The target is a bacterial FMN reductase.

Target sequence: MTFPQHRPRIVGLGGSPRPGSSAEQALRCVLEEARRLGADTRLIAGADLAVPLFDPTARIRPPGVFRLLSEVAEADGVVLASPAYHGSLSGLVKNALDYLEELRDEPRPYLSGRAVGCVAVGQGWQGAMTTLGALRDVVHALRGWPTPLGVAVNTAEGAFDADGVLVDPGLRDRLHLMAAEVVGFARRARAPRGPAGEPVGAGTWAGASHDV

Starting binder sequence: MSDDEDGDAFFASEEAAVRFMRVFQRLLDAVEAGNYDLDEEAREYMKHPNFRRFLQKAIRYPTLKRIIRNYVEAQ

Predicted starting complex, target first:
């Protein structure tokens, strides 16, 4: 199967302020597989997440917010990766997600029409699983489609070596499956549907009762 | 982190980001007015694929146009 002129665009968003965090490394693993599957990818991590605390009344948004919103607005799929802090996603990742309120009036508002892979990274299964649940709830509230596979990472079990490289092949396989779910959804949502597969509300059916 | 398809330095410093936003707003205004006689600085920016990609996004997304305009007016 060839990939014609349209490559799905997958945006990864996450990590911590420090470069090379475990959350960022997991995110990079998903995005590398998405590229192998034929997607274009963008990464918003580290300093790119360091935007001001979201204030819904503020009129002025700095250029970092413009970059964040432009990448998400164009995205066909999203992958989120957050450390587990105090039983939930980090304030850094949540703050970035709060800015998606600015997309409320776009044709695809918030995360609508997009599959979202969720990765939570913690020092223990309970914190990682709780955080994964919180991530998936935020995605759902933003009208996104959480992928069936969510990934919790327990750093206490040596998923990463001393250099921060992901070394657990089972975790890599699950992250790769998530990438396939996100890319696959993006392709289905973007693919031309053909004459019989026109989007709901398009074409010549119920809304064209006086023609044909 | 910063060296994938965004390998340009548009957002590497505050000064670069302000210049990007100003040039970007001038180009949006020109496109909306039907004026394609671009100045030299704007032509230089149009050589960059990432700049063209952002411009195409802003043309399609009213939110992005609003954010750029408000930012530039506040400078």
């Amino acid at each position: 199967m060839t990939f014609p002129q349209h490559r799905p665009r997958i945006v990864g968003l996450g990590g911590s302020p420090r470069p090379g965090s475990s959350a960022e490394q997991a995110l990079r693993c998903v995005l590398e597989e998405a590229r192998r599957l034929g997607a274009d990818t963008r990464l918003i991590a580290g300093a790119d997440l360091a935007v001001p605390l979201f204030d819904p009344t503020a009129r002025i948004r700095p250029p970092g917010v413009f970059r964040l919103l432009s990448e998400v607005a164009e995205a066909d799929g999203v992958v989120l990766a957050s450390p587990a802090y105090h039983g939930s996603l980090s304030g850094l990742v949540k703050n970035a997600l709060d800015y998606l309120e600015e997309l409320r009036d776009e044709p695809r508002p918030y995360l609508s029409g997009r599959a979202v892979g969720c990765v939570a990274v913690g020092q223990g299964w309970q914190g990682a699983m709780t955080t994964l649940g919180a991530l998936r709830d935020v995605v759902h509230a933003l009208r996104g489609w959480p992928t069936p596979l969510g990934v919790a990472v327990n750093t206490a079990e040596g998923a990463f070596d001393a250099d921060g490289v992901l070394v657990d092949p089972g975790l890599r396989d699950r992250l790769h499956l998530m990438a396939a779910e996100v890319v696959g959804f993006a392709r289905r949502a973007r693919a031309p549907r053909g004459p019989a597969g026109e989007p709901v509300g398009a074409g010549t059916w119920a809304g064209a009762s006086h023609d044909v | 982190m910063s060296d994938d398809e965004d390998g340009d330095a548009f957002f590497a410093s505050e000064e670069a980001a302000v210049r990007f936003m100003r040039v970007f707003q001038r180009l949006l205004d020109a496109v909306e007015a039907g004026n394609y006689d671009l100045d030299e600085e704007a032509r230089e920016y149009m050589k960059h694929p990432n700049f063209r990609r952002f411009l195409q996004k802003a043309i399609r997304y009213p939110t992005l146009k609003r954010i750029i305009r408000n930012y530039v007016e506040a400078q």

All structures and binding outcomes described here are computed predictions, not measurements.

The first design makes the edit N70->D in helix 5 of the binder. N70 rests against the target's loop residue R59 and hydrogen-bonds to its side chain and backbone. In the modelled complex, the variant binds more favorably than the starting binder and becomes the incumbent, the best design so far and the base for further edits. D70 only grazes the target's R59 and I60, so direct contacts do not explain the gain, though its negative charge may suit the nearby arginine.

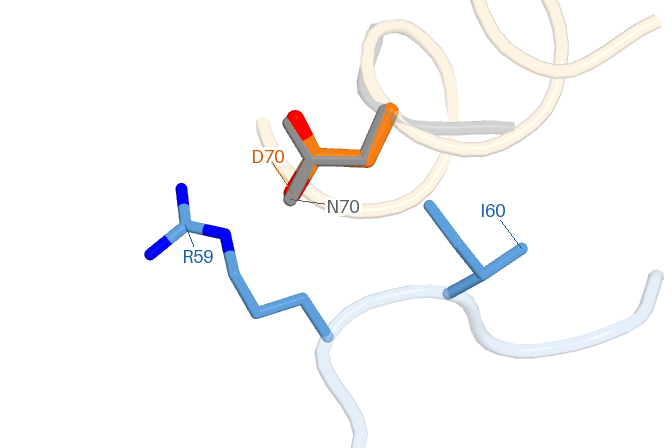
N70->D beside target R59 and I60, with the old side chain in gray, the new one in orange and target residues in blue. In every panel, a dashed line is a polar contact in that particular model; the description keeps to bonds found in a majority of the models.

Next comes I67->A, also in helix 5, where I67 packs against the target's R61 and F66. After this edit, the binder shows a large predicted loss in affinity, and the incumbent stays. No reliable bound arrangement emerges. Alanine is probably too short to fill the space that isoleucine occupies against the aromatic ring.

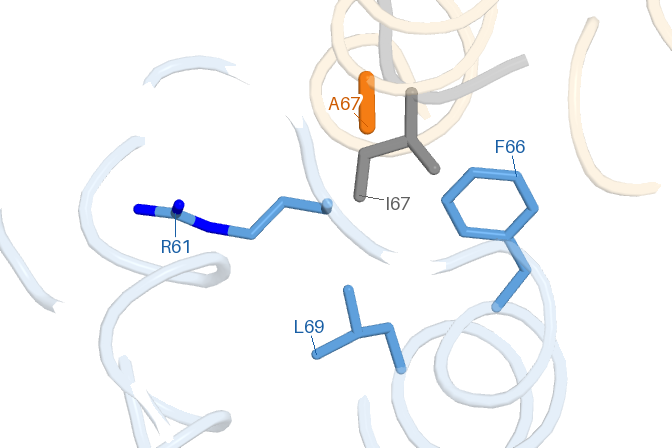
I67->A with target R61, F66 and L69.

Near the end of helix 5, A74->F enlarges a side chain that touches the target's loop residue I60. Introducing it decreases predicted affinity, so the edit is dropped. F74 still meets I60, and binder K57 gains a salt bridge to target E74. These contacts leave the loss unexplained, although a bulky ring may sit less comfortably than a methyl group against this loop.

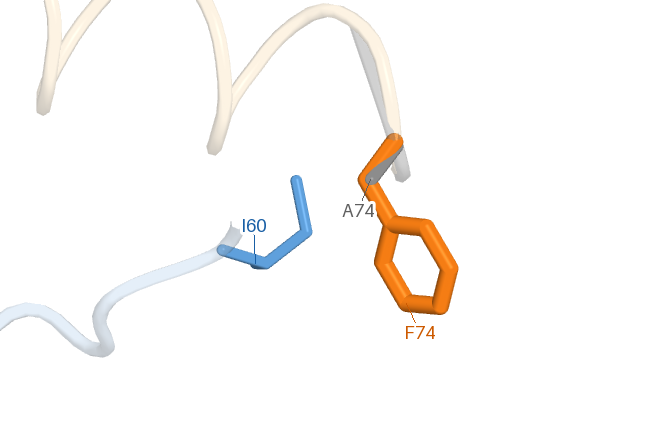
A74->F with target I60.

In helix 4, F54->Y adds a hydroxyl to a ring lying against F66 and S70 on a target helix. Computed affinity stands far above that of the incumbent, and this design takes its place. Y54 touches the same residues, so no new partner accounts for the gain. Tyrosine plausibly preserves the aromatic packing while offering a polar tip to the surface around target S70 and E71.

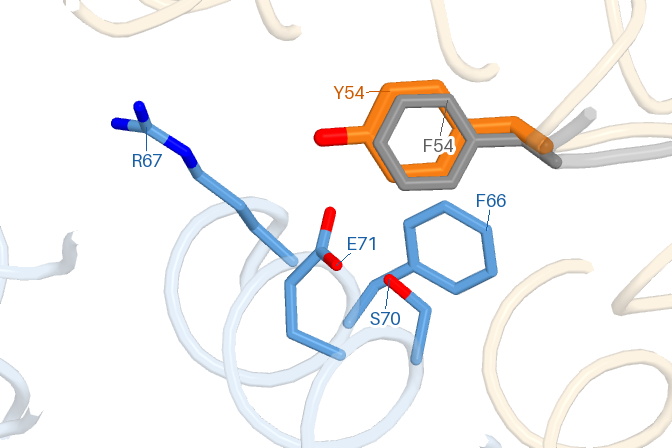
F54->Y with target F66, R67, S70 and E71.

The edit I68->V shortens a helix 5 side chain that contacts target F66. The modelled variant binds more favorably than the incumbent, so V68 is carried forward with D70 and Y54. Valine still reaches F66. It may supply the same nonpolar contact while letting neighboring side chains settle more easily around the ring.

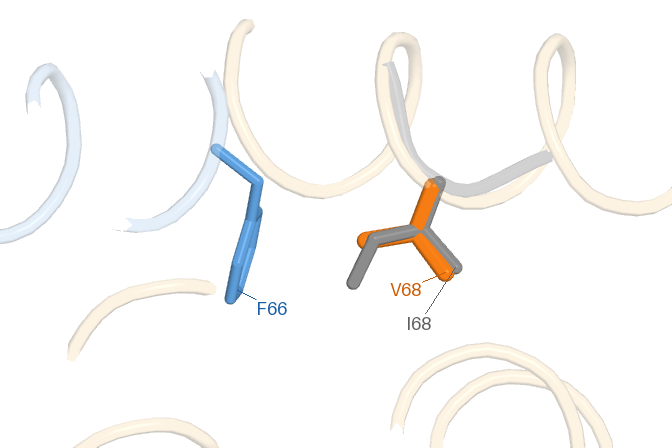
I68->V with target F66.

In helix 2, M21->I replaces a methionine that spans the target's P63 and F66. The binder is expected to lose affinity relative to the incumbent, and M21 is retained. I21 keeps both partners, while binder Y54 and Y61 pick up contacts with target E71 and P107, respectively. Added contacts need not mean a better fit: isoleucine branches close to the backbone and may adapt less well here than flexible methionine.

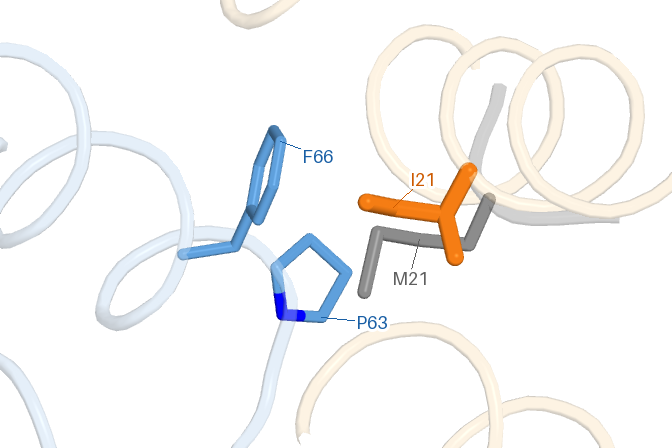
M21->I with target P63 and F66.

The next design tries F11->Y in helix 1, where F11 nestles against target P63, F66 and R67. Adding the hydroxyl lowers predicted affinity, and the incumbent is unchanged. Y11 holds on to P63 and R67 but loses F66, and contacts shift elsewhere, including a new salt bridge from binder R53 to target E71. The polar group may draw the ring away from the nonpolar patch.

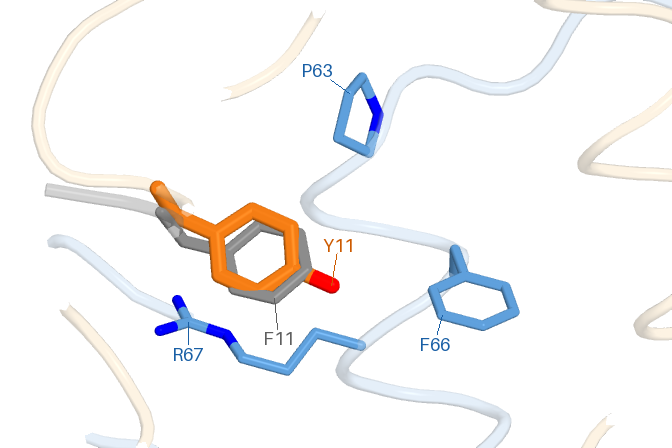
F11->Y with target P63, F66 and R67.

With I67->D, an acidic side chain replaces the helix 5 isoleucine that lies on target R61 and F66. Computed affinity falls far below the incumbent's, and the edit is discarded. The binder cannot be placed on the target with confidence. Any attraction to R61 is probably outweighed by lost packing and the cost of burying a charge beside F66.

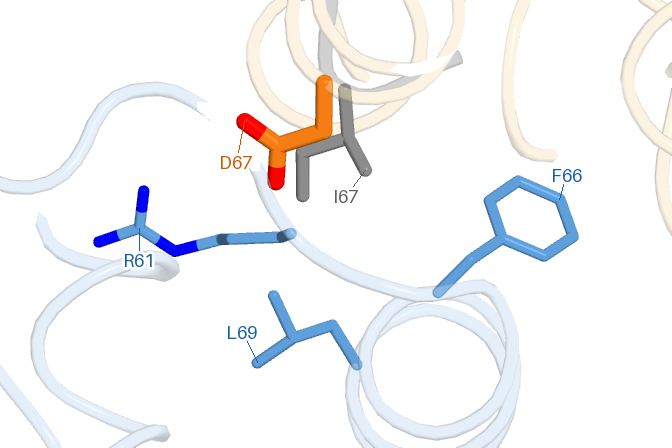
I67->D with target R61, F66 and L69.

Back in helix 2, M21->V puts a short, branched residue where methionine touches target P63 and F66. In the modelled complex, this variant binds less favorably than the incumbent and is set aside. V21 contacts P63 but falls short of F66. Taken with the isoleucine result, this suggests that the position benefits from both reach and flexibility.

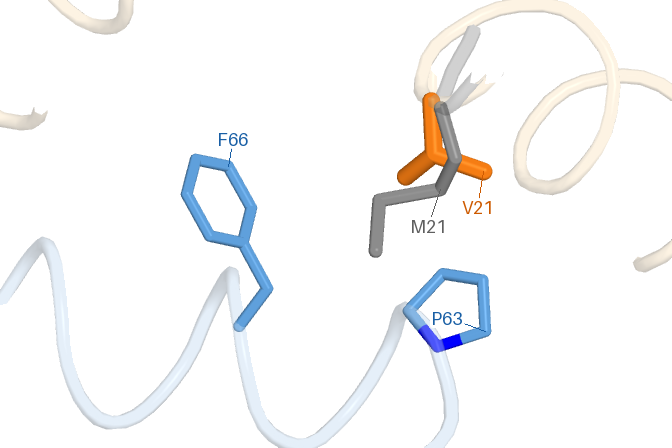
M21->V with target P63 and F66.

The edit Y71->V removes a helix 5 ring that rests on the target's P62 and P63. The binder shows a steep drop in predicted affinity, so Y71 stays. V71 merely brushes target I60, R61 and P63. Among other shifts, binder F11 loses target P63 and binder I67 loses target F66. Aromatic rings pack well against prolines, and removing this one seems to loosen the surrounding interface.

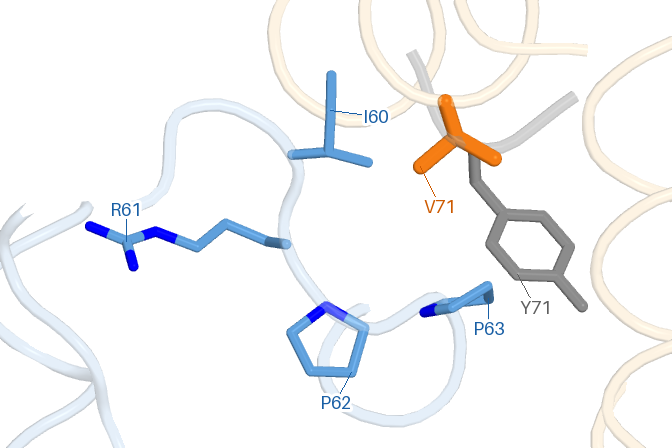
Y71->V with target I60, R61, P62 and P63.

Early in helix 5, T63->A replaces a threonine that touches target E102 and E106 and hydrogen-bonds to E106 through both side chain and backbone. The edit leaves predicted affinity about the same, and the incumbent is kept. A63 still contacts E106 and preserves the backbone hydrogen bond, which suggests that the threonine hydroxyl adds little.

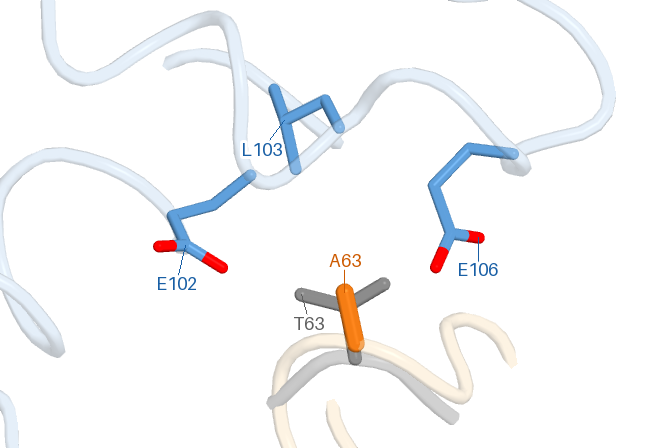
T63->A with target E102, L103 and E106.

The next design makes V68->F, placing a ring where the helix 5 valine meets target F66. Its computed affinity lies far beneath the incumbent's, so valine remains. The prediction yields no dependable complex. Since valine is favored over both isoleucine and phenylalanine, the likeliest reading is that space here is tight.

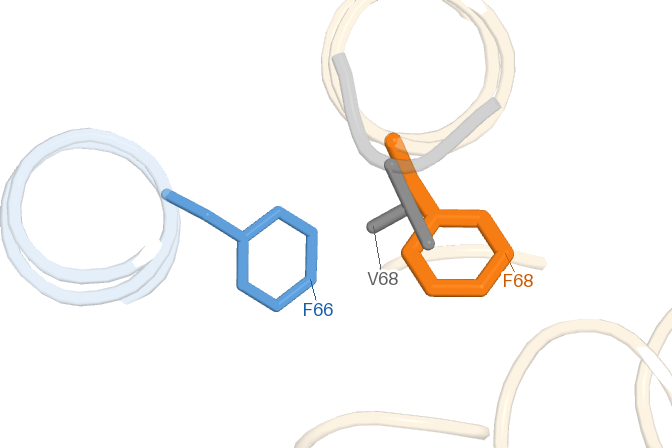
V68->F with target F66.

In helix 2, A17->V adds bulk to an alanine that sits against target P63. The modelled variant binds far less favorably than the incumbent and is not kept. V17 still touches P63, but binder Y71 loses target P62, and binder R66 ends up near the like-charged target R104. New hydrogen bonds to the backbone of target E102 apparently do not compensate. Valine may act as a wedge where alanine allows a close approach.

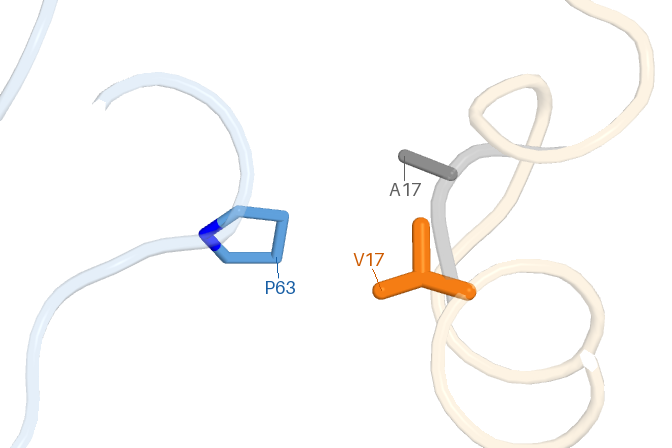
A17->V with target P63.

In the loop between binder helices 4 and 5, Y61->S replaces a ring that lies across target A73, E74 and E106. After the edit, the binder shows a predicted gain in affinity and becomes the incumbent. S61 hydrogen-bonds to E106. Binder R53 now packs against target R9 and E74, and binder Y54 against target E71, while binder F11 and Y54 lose target F66 and binder K57 loses target S70. A small polar residue may suit this acidic edge and let helix 4 resettle.

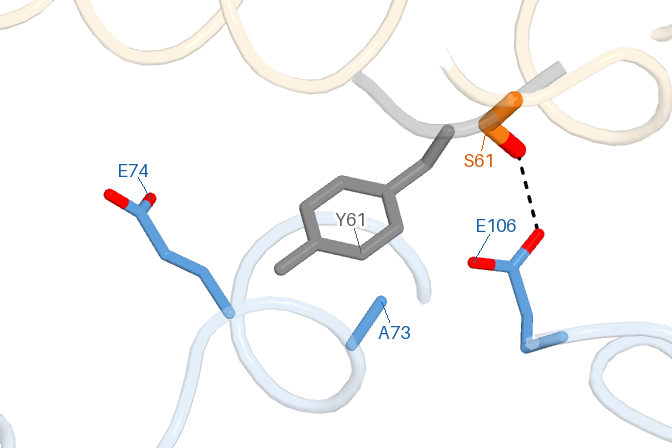
Y61->S with target A73, E74 and E106.

The edit I67->K brings a long, positively charged side chain to the helix 5 position that packs against target R61 and F66. Introducing it sharply decreases predicted affinity, and I67 is retained. No trustworthy binding geometry is found. Lysine probably suffers from placing its charge next to both an arginine and a nonpolar ring.

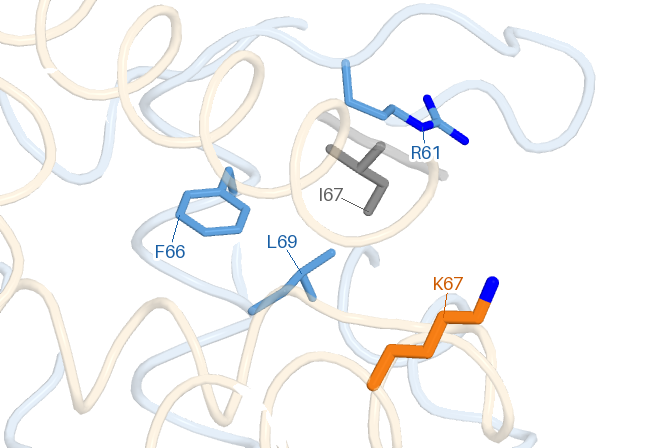
I67->K, overlaid on the incumbent's pose, with target R61, F66 and L69.

The best design overall carries F54->Y, Y61->S, I68->V and N70->D. It is predicted to bind far more favorably than the starting binder, with a confidently modelled interface.

Its sequence: MSDDEDGDAFFASEEAAVRFMRVFQRLLDAVEAGNYDLDEEAREYMKHPNFRRYLQKAIRSPTLKRIVRDYVEAQ

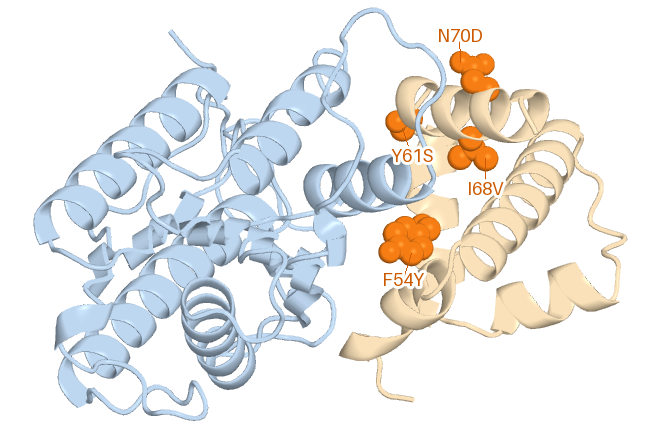
The whole final complex, with the target in pale blue, the binder in pale orange and side chains that differ from the start as orange spheres.

For this target, the predictions favor a closely fitted nonpolar surface around its P63 and F66, supplied by binder F11, A17, F20, M21, F24, L64, I67, V68 and Y71. Of these, F20, F24 and L64 are not varied, so their role rests on contacts alone. The binder does best with isoleucine at 67, tyrosine at 71, phenylalanine at 11 and flexible methionine at 21, together with small side chains at 17 and 68.

Around that core, the predictions favor polar groups matched to the target's charges. In the final model, binder Y54 hydrogen-bonds to target E71 and binder S61 to target E106, while binder D70 forms a salt bridge with target R59. Binder position 63 accepts either threonine or alanine. The binder changes to avoid are a charge or a much shorter side chain at 67, loss of the ring at 71, a hydroxyl at 11, branching near the backbone at 21, and extra bulk at 17, 68 or 74.